# Designing an antibody against a Nitrosomonas DOMON domain

The target is a DOMON domain-containing protein from Nitrosomonas, and the sequence used here may be just one domain of it. Its binding site combines β-strands and loops, with hydrophobic side chains, an acidic stretch and an arginine.

Target sequence: MKKLYLFVLLSLFSITSQAAGQFDGIYMISINGSVTNYVTLHENANTSQMIAAIIDPDPDTTWMALSGTRIGNTATFATIAGASAMDISLNIRADFNSNNPNPTATIISCVDGVNYSCRFPAGTTLNMIKIF

The binder is an antibody Fv, with residues numbered sequentially along each chain. Binder residues are marked VH or VL, and all others belong to the target.

Starting design: VH: EVQLVESGGGLVQPGGSLRLSCAASGYITSKFYFNWVRQAPGKGLEWVGWIRRGNGATTYAADFKRRFTFSLDTSKSTAYLQMNSLRAEDTAVYYCAKLEIPGIVSDKEFNVWGQGTLVTVSS VL: DIQLTQSPSSLSASVGDRVTITCSASQDIGATLNWYQQKPGKAPKVLIYFTSFLESGVPSRFSGSGSGTDFTLTISSLQPEDFATYYCQQDHNFRYTFGQGTKVEIK

Here is the predicted structure of the unmutated complex.
Amino acid sequence: MKKLYLFVLLSLFSITSQAAGQFDGIYMISINGSVTNYVTLHENANTSQMIAAIIDPDPDTTWMALSGTRIGNTATFATIAGASAMDISLNIRADFNSNNPNPTATIISCVDGVNYSCRFPAGTTLNMIKIF
Amino acid sequence: EVQLVESGGGLVQPGGSLRLSCAASGYITSKFYFNWVRQAPGKGLEWVGWIRRGNGATTYAADFKRRFTFSLDTSKSTAYLQMNSLRAEDTAVYYCAKLEIPGIVSDKEFNVWGQGTLVTVSS
Amino acid sequence: DIQLTQSPSSLSASVGDRVTITCSASQDIGATLNWYQQKPGKAPKVLIYFTSFLESGVPSRFSGSGSGTDFTLTISSLQPEDFATYYCQQDHNFRYTFGQGTKVEIK
Repeated sequence: MKKLYLFVLLSLFSITSQAAGQFDGIYMISINGSVTNYVTLHENANTSQMIAAIIDPDPDTTWMALSGTRIGNTATFATIAGASAMDISLNIRADFNSNNPNPTATIISCVDGVNYSCRFPAGTTLNMIKIF
Repeated sequence: EVQLVESGGGLVQPGGSLRLSCAASGYITSKFYFNWVRQAPGKGLEWVGWIRRGNGATTYAADFKRRFTFSLDTSKSTAYLQMNSLRAEDTAVYYCAKLEIPGIVSDKEFNVWGQGTLVTVSS
Repeated sequence: DIQLTQSPSSLSASVGDRVTITCSASQDIGATLNWYQQKPGKAPKVLIYFTSFLESGVPSRFSGSGSGTDFTLTISSLQPEDFATYYCQQDHNFRYTFGQGTKVEIK
């Protein structure tokens, strides 16, 4: 008498979903162990939209506002036209992980402005350290 | 297009005082720092400190805090270095410079140096 | 303040030689280390910033490496215009210091 147990493998194609606001906070941005900026993140509770403000460590603080979207553990951000003290155009991809205290970001593109220049090229990895 | 021009160097006796000027021209951003760097004859570069144009904040290298004072003119386009109680070892070319600033964004024109002004402290 | 020590203080080299200059920091400065070239009677000129990024217009024969406390400037094939004095400089915490310099002379 042969009993065949058929294990139905439920293929749950679930996108890893993180709760809105899970990655909100203030982060230090560093390259090779040197702090280069601070960033604040906020995610809209009802959409996948995120807002970021990148702040220079300079005592006479300058800033850029970015907007983006998050899908799972990945977000992309771009500078908001006309909403920056600096006239560059910056695109960043952030890679979050709920089990990793140090998420990473990558500069996807950075375009010089009239008065300001991009210091680091596309492909540069930024370490993010949550401080609040 | 940013240019820095130092002036006010000359011969002074030990114990005397001298004021150097650094005139900046061109587009000046909020991230502008007037750095002073000196170089004694045949010696290396020595950072003296900076004054920030936007708010007048200052930082001095430890060896200069007592005798050297930074200031700005009313327009904030000229920085001054007041040197007091001068010694023979203060003999140097004094540069005004805009140096590298931390952050992912820089001014379009940074790492700009003047040609320097010579200070000679001799009896 | 953070002290930077360069080695060697001077060296003699020929055109085409590979030249290596080191800079040691008295504490961990991450990657906040710049390299300058200075010719007699001239103001210094930045070559490399943030350890390894070339300033615009600087020839690719110049390269920088290191992190933390130990840094290296390399000239892969020395050219006649490269005979100069080289300085490392740190900008950690908006306080700056220079190394004592390395003079590169023609052999």

All structures and binding effects here are computed predictions, and none is an experimental finding. Each variant is built from the best design so far and compared with it, and changes carry forward only where noted.

## VH CDR1 and the tip of CDR3

What happens with threonine in place of both VH Ser30 and VH Ile104? The serine only grazes Thr62 and Tyr116. The isoleucine rests against Asn37, Ile54, Met64 and Phe120, while its backbone hydrogen-bonds to Asn37 and Arg119.

The pair is predicted to diminish binding. VH Thr30 gains a hydrogen bond to Asp60 and VH Thr104 one to Asp56, but the isoleucine's hydrophobic contacts disappear. The polar gains may not repay that loss, though neither change is tested alone.

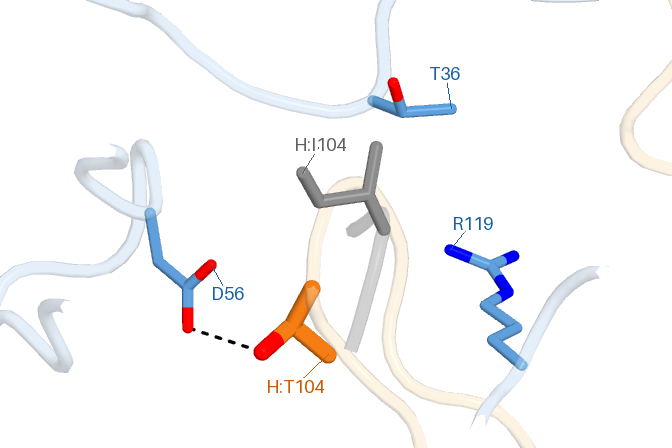
Threonine in place of VH Ile104 near Thr36, Asp56 and Arg119, with the old binder laid onto the new pose, the old side chain gray, the new one orange and the target's residues blue. Throughout, dashed lines are the polar contacts of just the one model drawn; a bond that most other predictions lack is treated as absent in the text.

How does serine fare in place of VH Thr29? The threonine lies against Tyr116.

Predicted binding is essentially unchanged. Lacking the methyl group, serine only brushes the ring, which suggests that this contact contributes little.

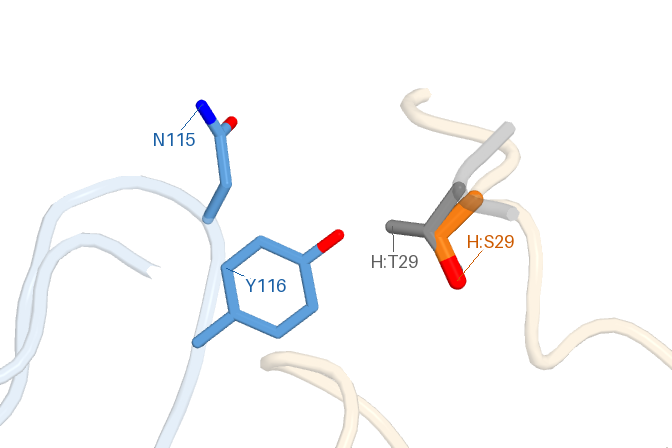
Serine in place of VH Thr29, with Asn115 and Tyr116.

What does arginine do in place of VH Ile101? The isoleucine's contact is a hydrogen bond from its backbone to Arg119.

This change is predicted to boost binding and is kept. The arginine hydrogen-bonds to the backbone of Val35, VH Pro102 settles against Arg119, and VH Ile104 now reaches Ile29 and Leu126. A long polar side chain may anchor the loop and seat its tip better, apparently outweighing losses that include the salt bridge from VH Glu100 to Arg119.

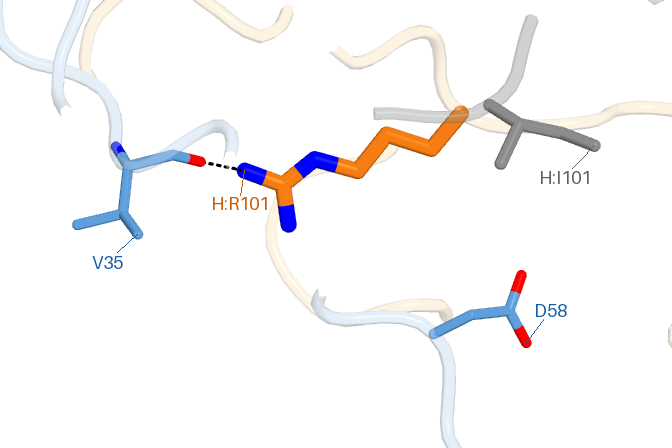
Arginine in place of VH Ile101, with Val35 and Asp58.

## VL beside the strands and Arg119

What about tryptophan in place of VL Tyr49? This framework tyrosine leans on Arg119 and hydrogen-bonds to its backbone.

The prediction hardly moves. Tryptophan gives up the hydrogen bond but touches Phe120 as well as Arg119, so the wider ring plausibly makes an even trade.

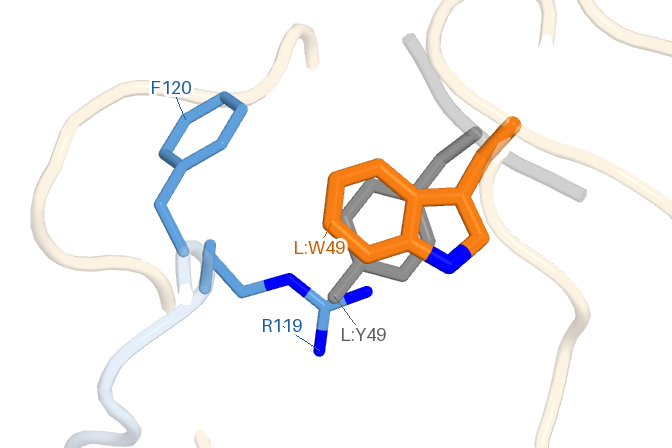
Tryptophan in place of VL Tyr49, with Arg119 and Phe120.

How does leucine work in place of VL Gly30? The glycine makes only glancing contact with Asn32, Gly33 and Ser34.

Leucine is predicted to diminish binding. It meets Gly33 and Ser34, but VH Ile104 loses Ile29 and VL Phe94 loses Asp58. A side chain here may crowd the target's turn or restrict a backbone shape that glycine allows.

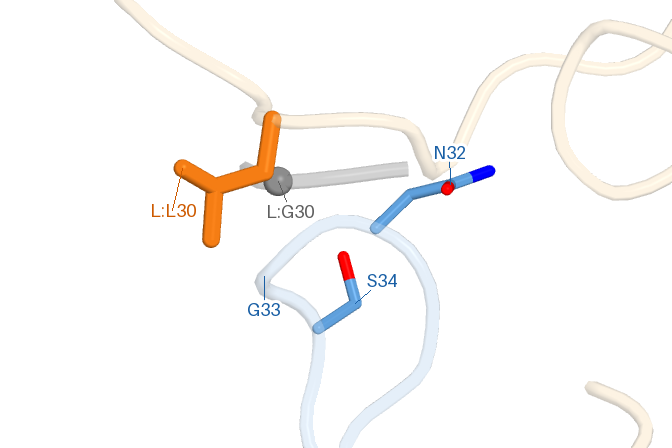
Leucine in place of VL Gly30, with Asn32, Gly33 and Ser34.

## The hydrophobic patch and the turn at Gly33

What follows from tyrosine in place of VH Ile104? In the best design so far, the isoleucine nestles against Ile29, Asn37 and Leu126, with backbone hydrogen bonds to Asn37 and Arg119.

Here the variant is predicted to diminish binding. The ring contacts Asn37, Ile54, Leu90 and Phe120, but misses Ile29 and Leu126. The backbone bond to Asn37 goes, as does the bond from VH Arg101 to Val35. Together with the threonine variant, this suggests a patch suited to a medium-sized, nonpolar side chain.

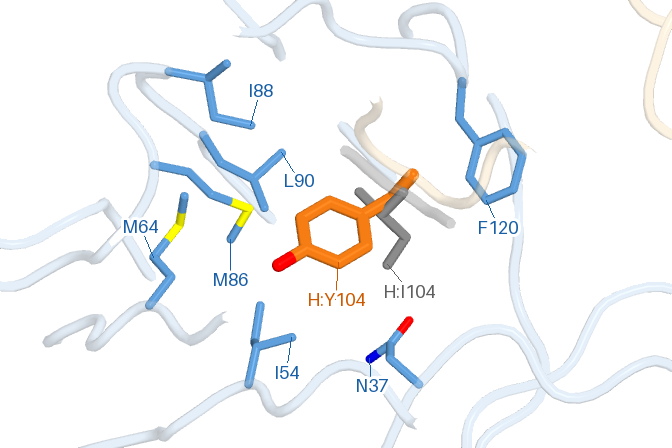
Tyrosine in place of VH Ile104, with Asn37, Ile54, Met64, Met86, Ile88, Leu90 and Phe120.

And asparagine in place of VL Gly30? Again the starting point is a glycine that skims Asn32, Gly33 and Ser34.

This too is predicted to diminish binding, although asparagine touches Gly33 and Ser34 and hydrogen-bonds to the Gly33 backbone. The added contacts do not explain the drop. Since a polar and a nonpolar replacement both fall short, glycine's small size or flexibility probably matters.

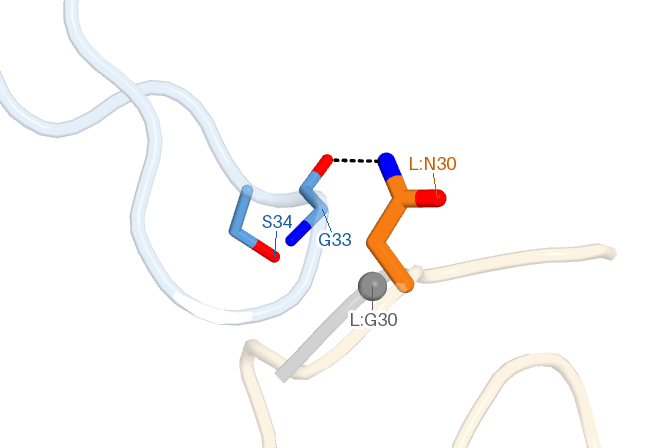
Asparagine in place of VL Gly30, with Gly33 and Ser34.

## VH along the target's charged loops

What comes of leucine in place of VH Lys108? The lysine hydrogen-bonds to the Gly113 backbone and lies along Asn115 and Tyr116, while its own backbone bonds to Asn115 and Arg119.

The swap is predicted to diminish binding. Leucine preserves the packing and the bonds made by its backbone, but cannot reach Gly113 with a hydrogen bond. The charged tip is the likely missing piece, especially as lysine also forms a salt bridge with Asp112 in several models.

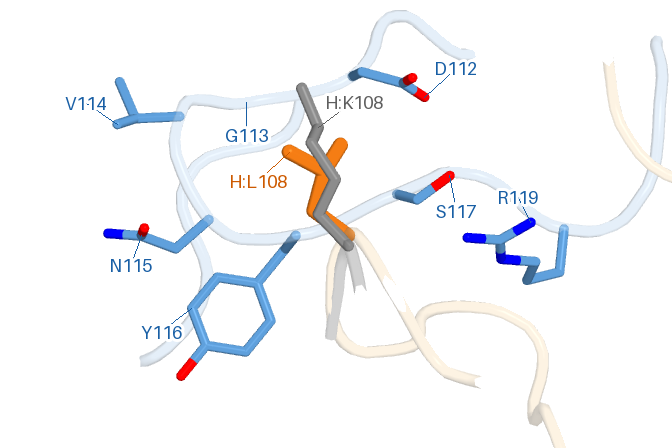
Leucine in place of VH Lys108, with Asp112, Gly113, Val114, Asn115, Tyr116, Ser117 and Arg119.

What is the effect of serine in place of VH Gly54 together with tyrosine in place of VH Phe110? The glycine has no consistent contact with the target, and the phenylalanine sits against Arg119.

Together they are predicted to boost binding, and both carry forward. The serine touches and hydrogen-bonds to Asp60, the tyrosine adds a hydrogen bond to Arg119, and VH Lys108 pairs with Asp112. Hydroxyl groups make reasonable partners for these charged residues, but the gain cannot be assigned to either change.

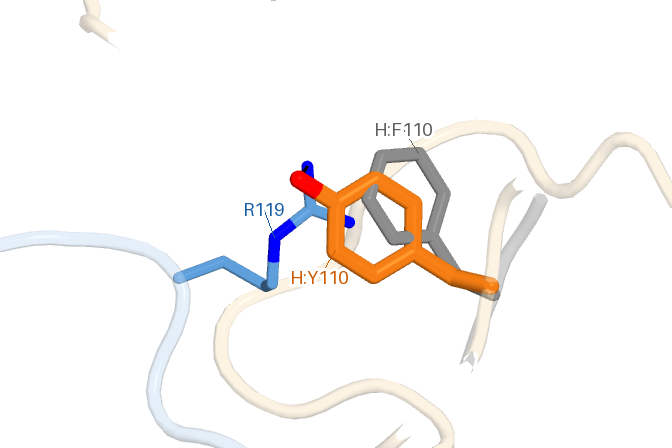
Tyrosine in place of VH Phe110, with Arg119.

How does threonine behave in place of VH Pro102? The proline rests against Arg119.

Threonine is predicted to boost binding and joins the best design so far. Its contact is with Phe120 instead, and VH Ser106 loses a hydrogen bond to Arg119. Removing proline's rigid ring may let the loop settle better, although the contacts alone give no clear explanation.

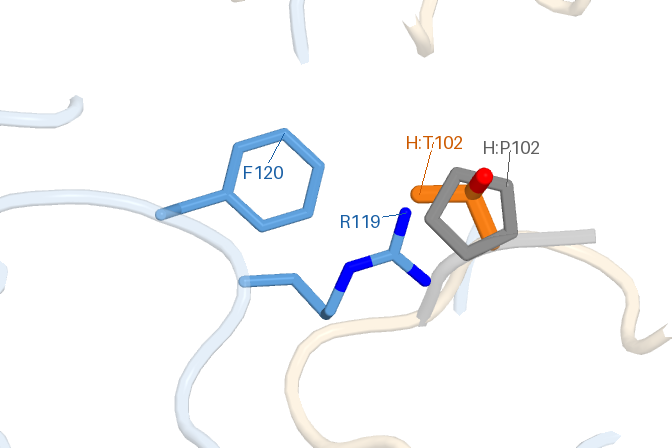
Threonine in place of VH Pro102, with Arg119 and Phe120.

## The three VL loops

What does serine bring in place of VL Ala31? The alanine hydrogen-bonds to Ser34 through its backbone.

Modelled binding stays about level. Serine retains that bond and adds one to the Asn32 backbone, which may be worth little more than the bond to water it would replace.

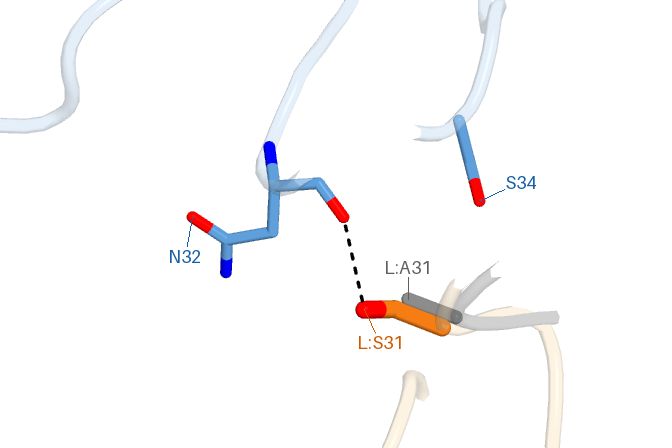
Serine in place of VL Ala31, with Asn32 and Ser34.

How about leucine in place of VL Phe94? The ring spans Pro57, Asp58 and Pro59.

No real difference in binding is predicted. Leucine touches only Asp58, while VH Arg101 trades its Val35 bond for a salt bridge with Asp58. Either the proline contacts matter little or the rearrangement compensates for them.

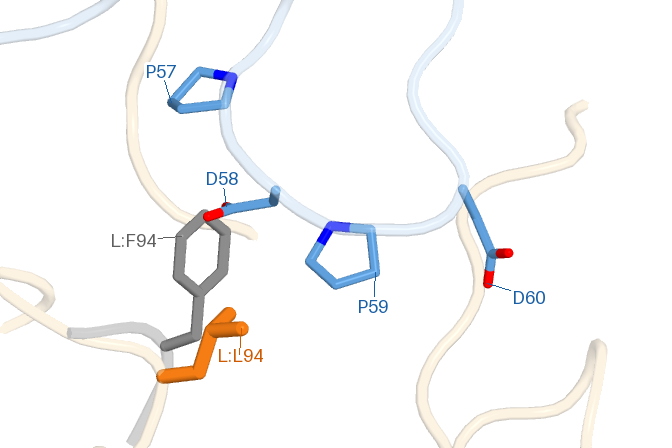
Leucine in place of VL Phe94, with Pro57, Asp58, Pro59 and Asp60.

What happens with isoleucine in place of VL Phe50? The phenylalanine covers Ile31, Ser34, Thr36 and Phe120.

The change is predicted to diminish binding sharply. Isoleucine holds on to Phe120 alone, and VH Ile104 loses Ile29. A broad, flat ring seems able to bridge the strands and Phe120 in a way that a shorter, branched side chain cannot.

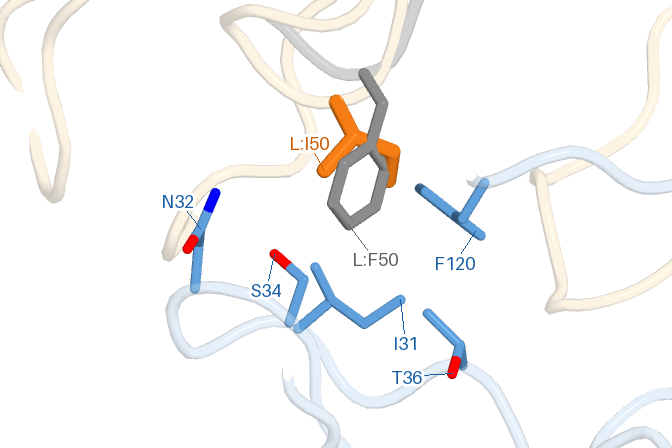
Isoleucine in place of VL Phe50, with Ile31, Asn32, Ser34, Thr36 and Phe120.

## VH facing Asp56 and Val35

What results from arginine in place of VH Lys31 along with phenylalanine in place of VH Arg101? The lysine forms a salt bridge with Asp56 and touches Asp60 and Thr62, while VH Arg101 bonds to the Val35 backbone.

This combination is predicted to diminish binding greatly. VH Arg31 keeps the salt bridge and contacts Asp58 and Thr62. VH Phe101 lies against Arg119, with no bond to Val35. VH Thr102 loses Phe120, and VH Ile104 shifts from Ile29 and Leu126 back to Ile54 and Phe120. Losing the anchor at VH position 101 would fit the earlier gain from arginine there, but this variant cannot separate the two changes.

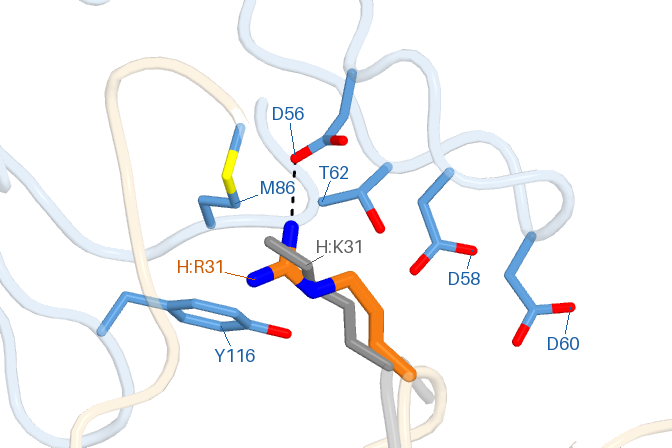
Arginine in place of VH Lys31, with Asp56, Asp58, Asp60, Thr62, Met86 and Tyr116.

## The assembled interface

The best design overall carries serine in place of VH Gly54, arginine in place of VH Ile101, threonine in place of VH Pro102 and tyrosine in place of VH Phe110. It is predicted to bind far better than the start, and its interface is modelled with confidence.

Final design: VH: EVQLVESGGGLVQPGGSLRLSCAASGYITSKFYFNWVRQAPGKGLEWVGWIRRSNGATTYAADFKRRFTFSLDTSKSTAYLQMNSLRAEDTAVYYCAKLERTGIVSDKEYNVWGQGTLVTVSS VL: DIQLTQSPSSLSASVGDRVTITCSASQDIGATLNWYQQKPGKAPKVLIYFTSFLESGVPSRFSGSGSGTDFTLTISSLQPEDFATYYCQQDHNFRYTFGQGTKVEIK

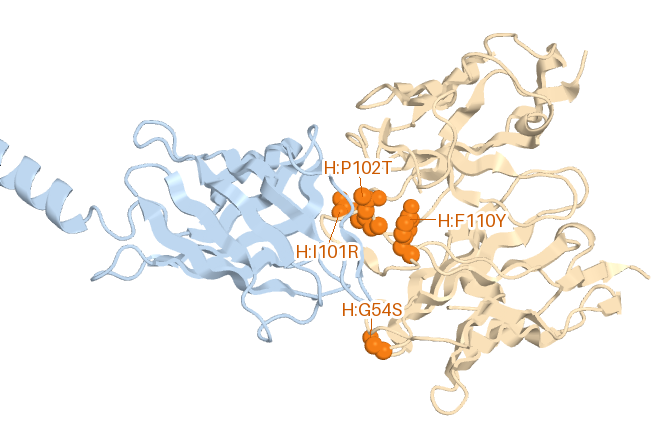
The whole final complex, with the target pale blue, the binder pale orange and the side chains that differ from the start as orange spheres.

## What this target wants

The predictions favor a VH CDR3 that runs along Asn115, Ser117 and Arg119 through backbone hydrogen bonds and buries aliphatic side chains at its tip. VH Ile104 fits against Ile29 and Leu126, while VH Val105, never varied, meets Met64, Met86, Ile88 and Tyr116. Beside them, VL position 50 calls for an aromatic ring spanning Ile31 to Phe120.

Around this core, the models prefer long, basic side chains: VH Arg101 toward Val35 and VH Lys108 toward Asp112 and Gly113. VH Lys31 supplies a salt bridge to Asp56. Threonine is favored over proline at VH position 102. VH Ser54 and VH Tyr110 are supported only as a pair, and their new hydrogen bonds are not evident in the final model.

VH position 29 and VL positions 31, 49 and 94 tolerate the replacements tried. The predictions argue against adding a side chain at VL Gly30, placing a bulky ring at VH position 104, removing the ring of VL Phe50, or making the basic anchors at VH positions 101 and 108 nonpolar.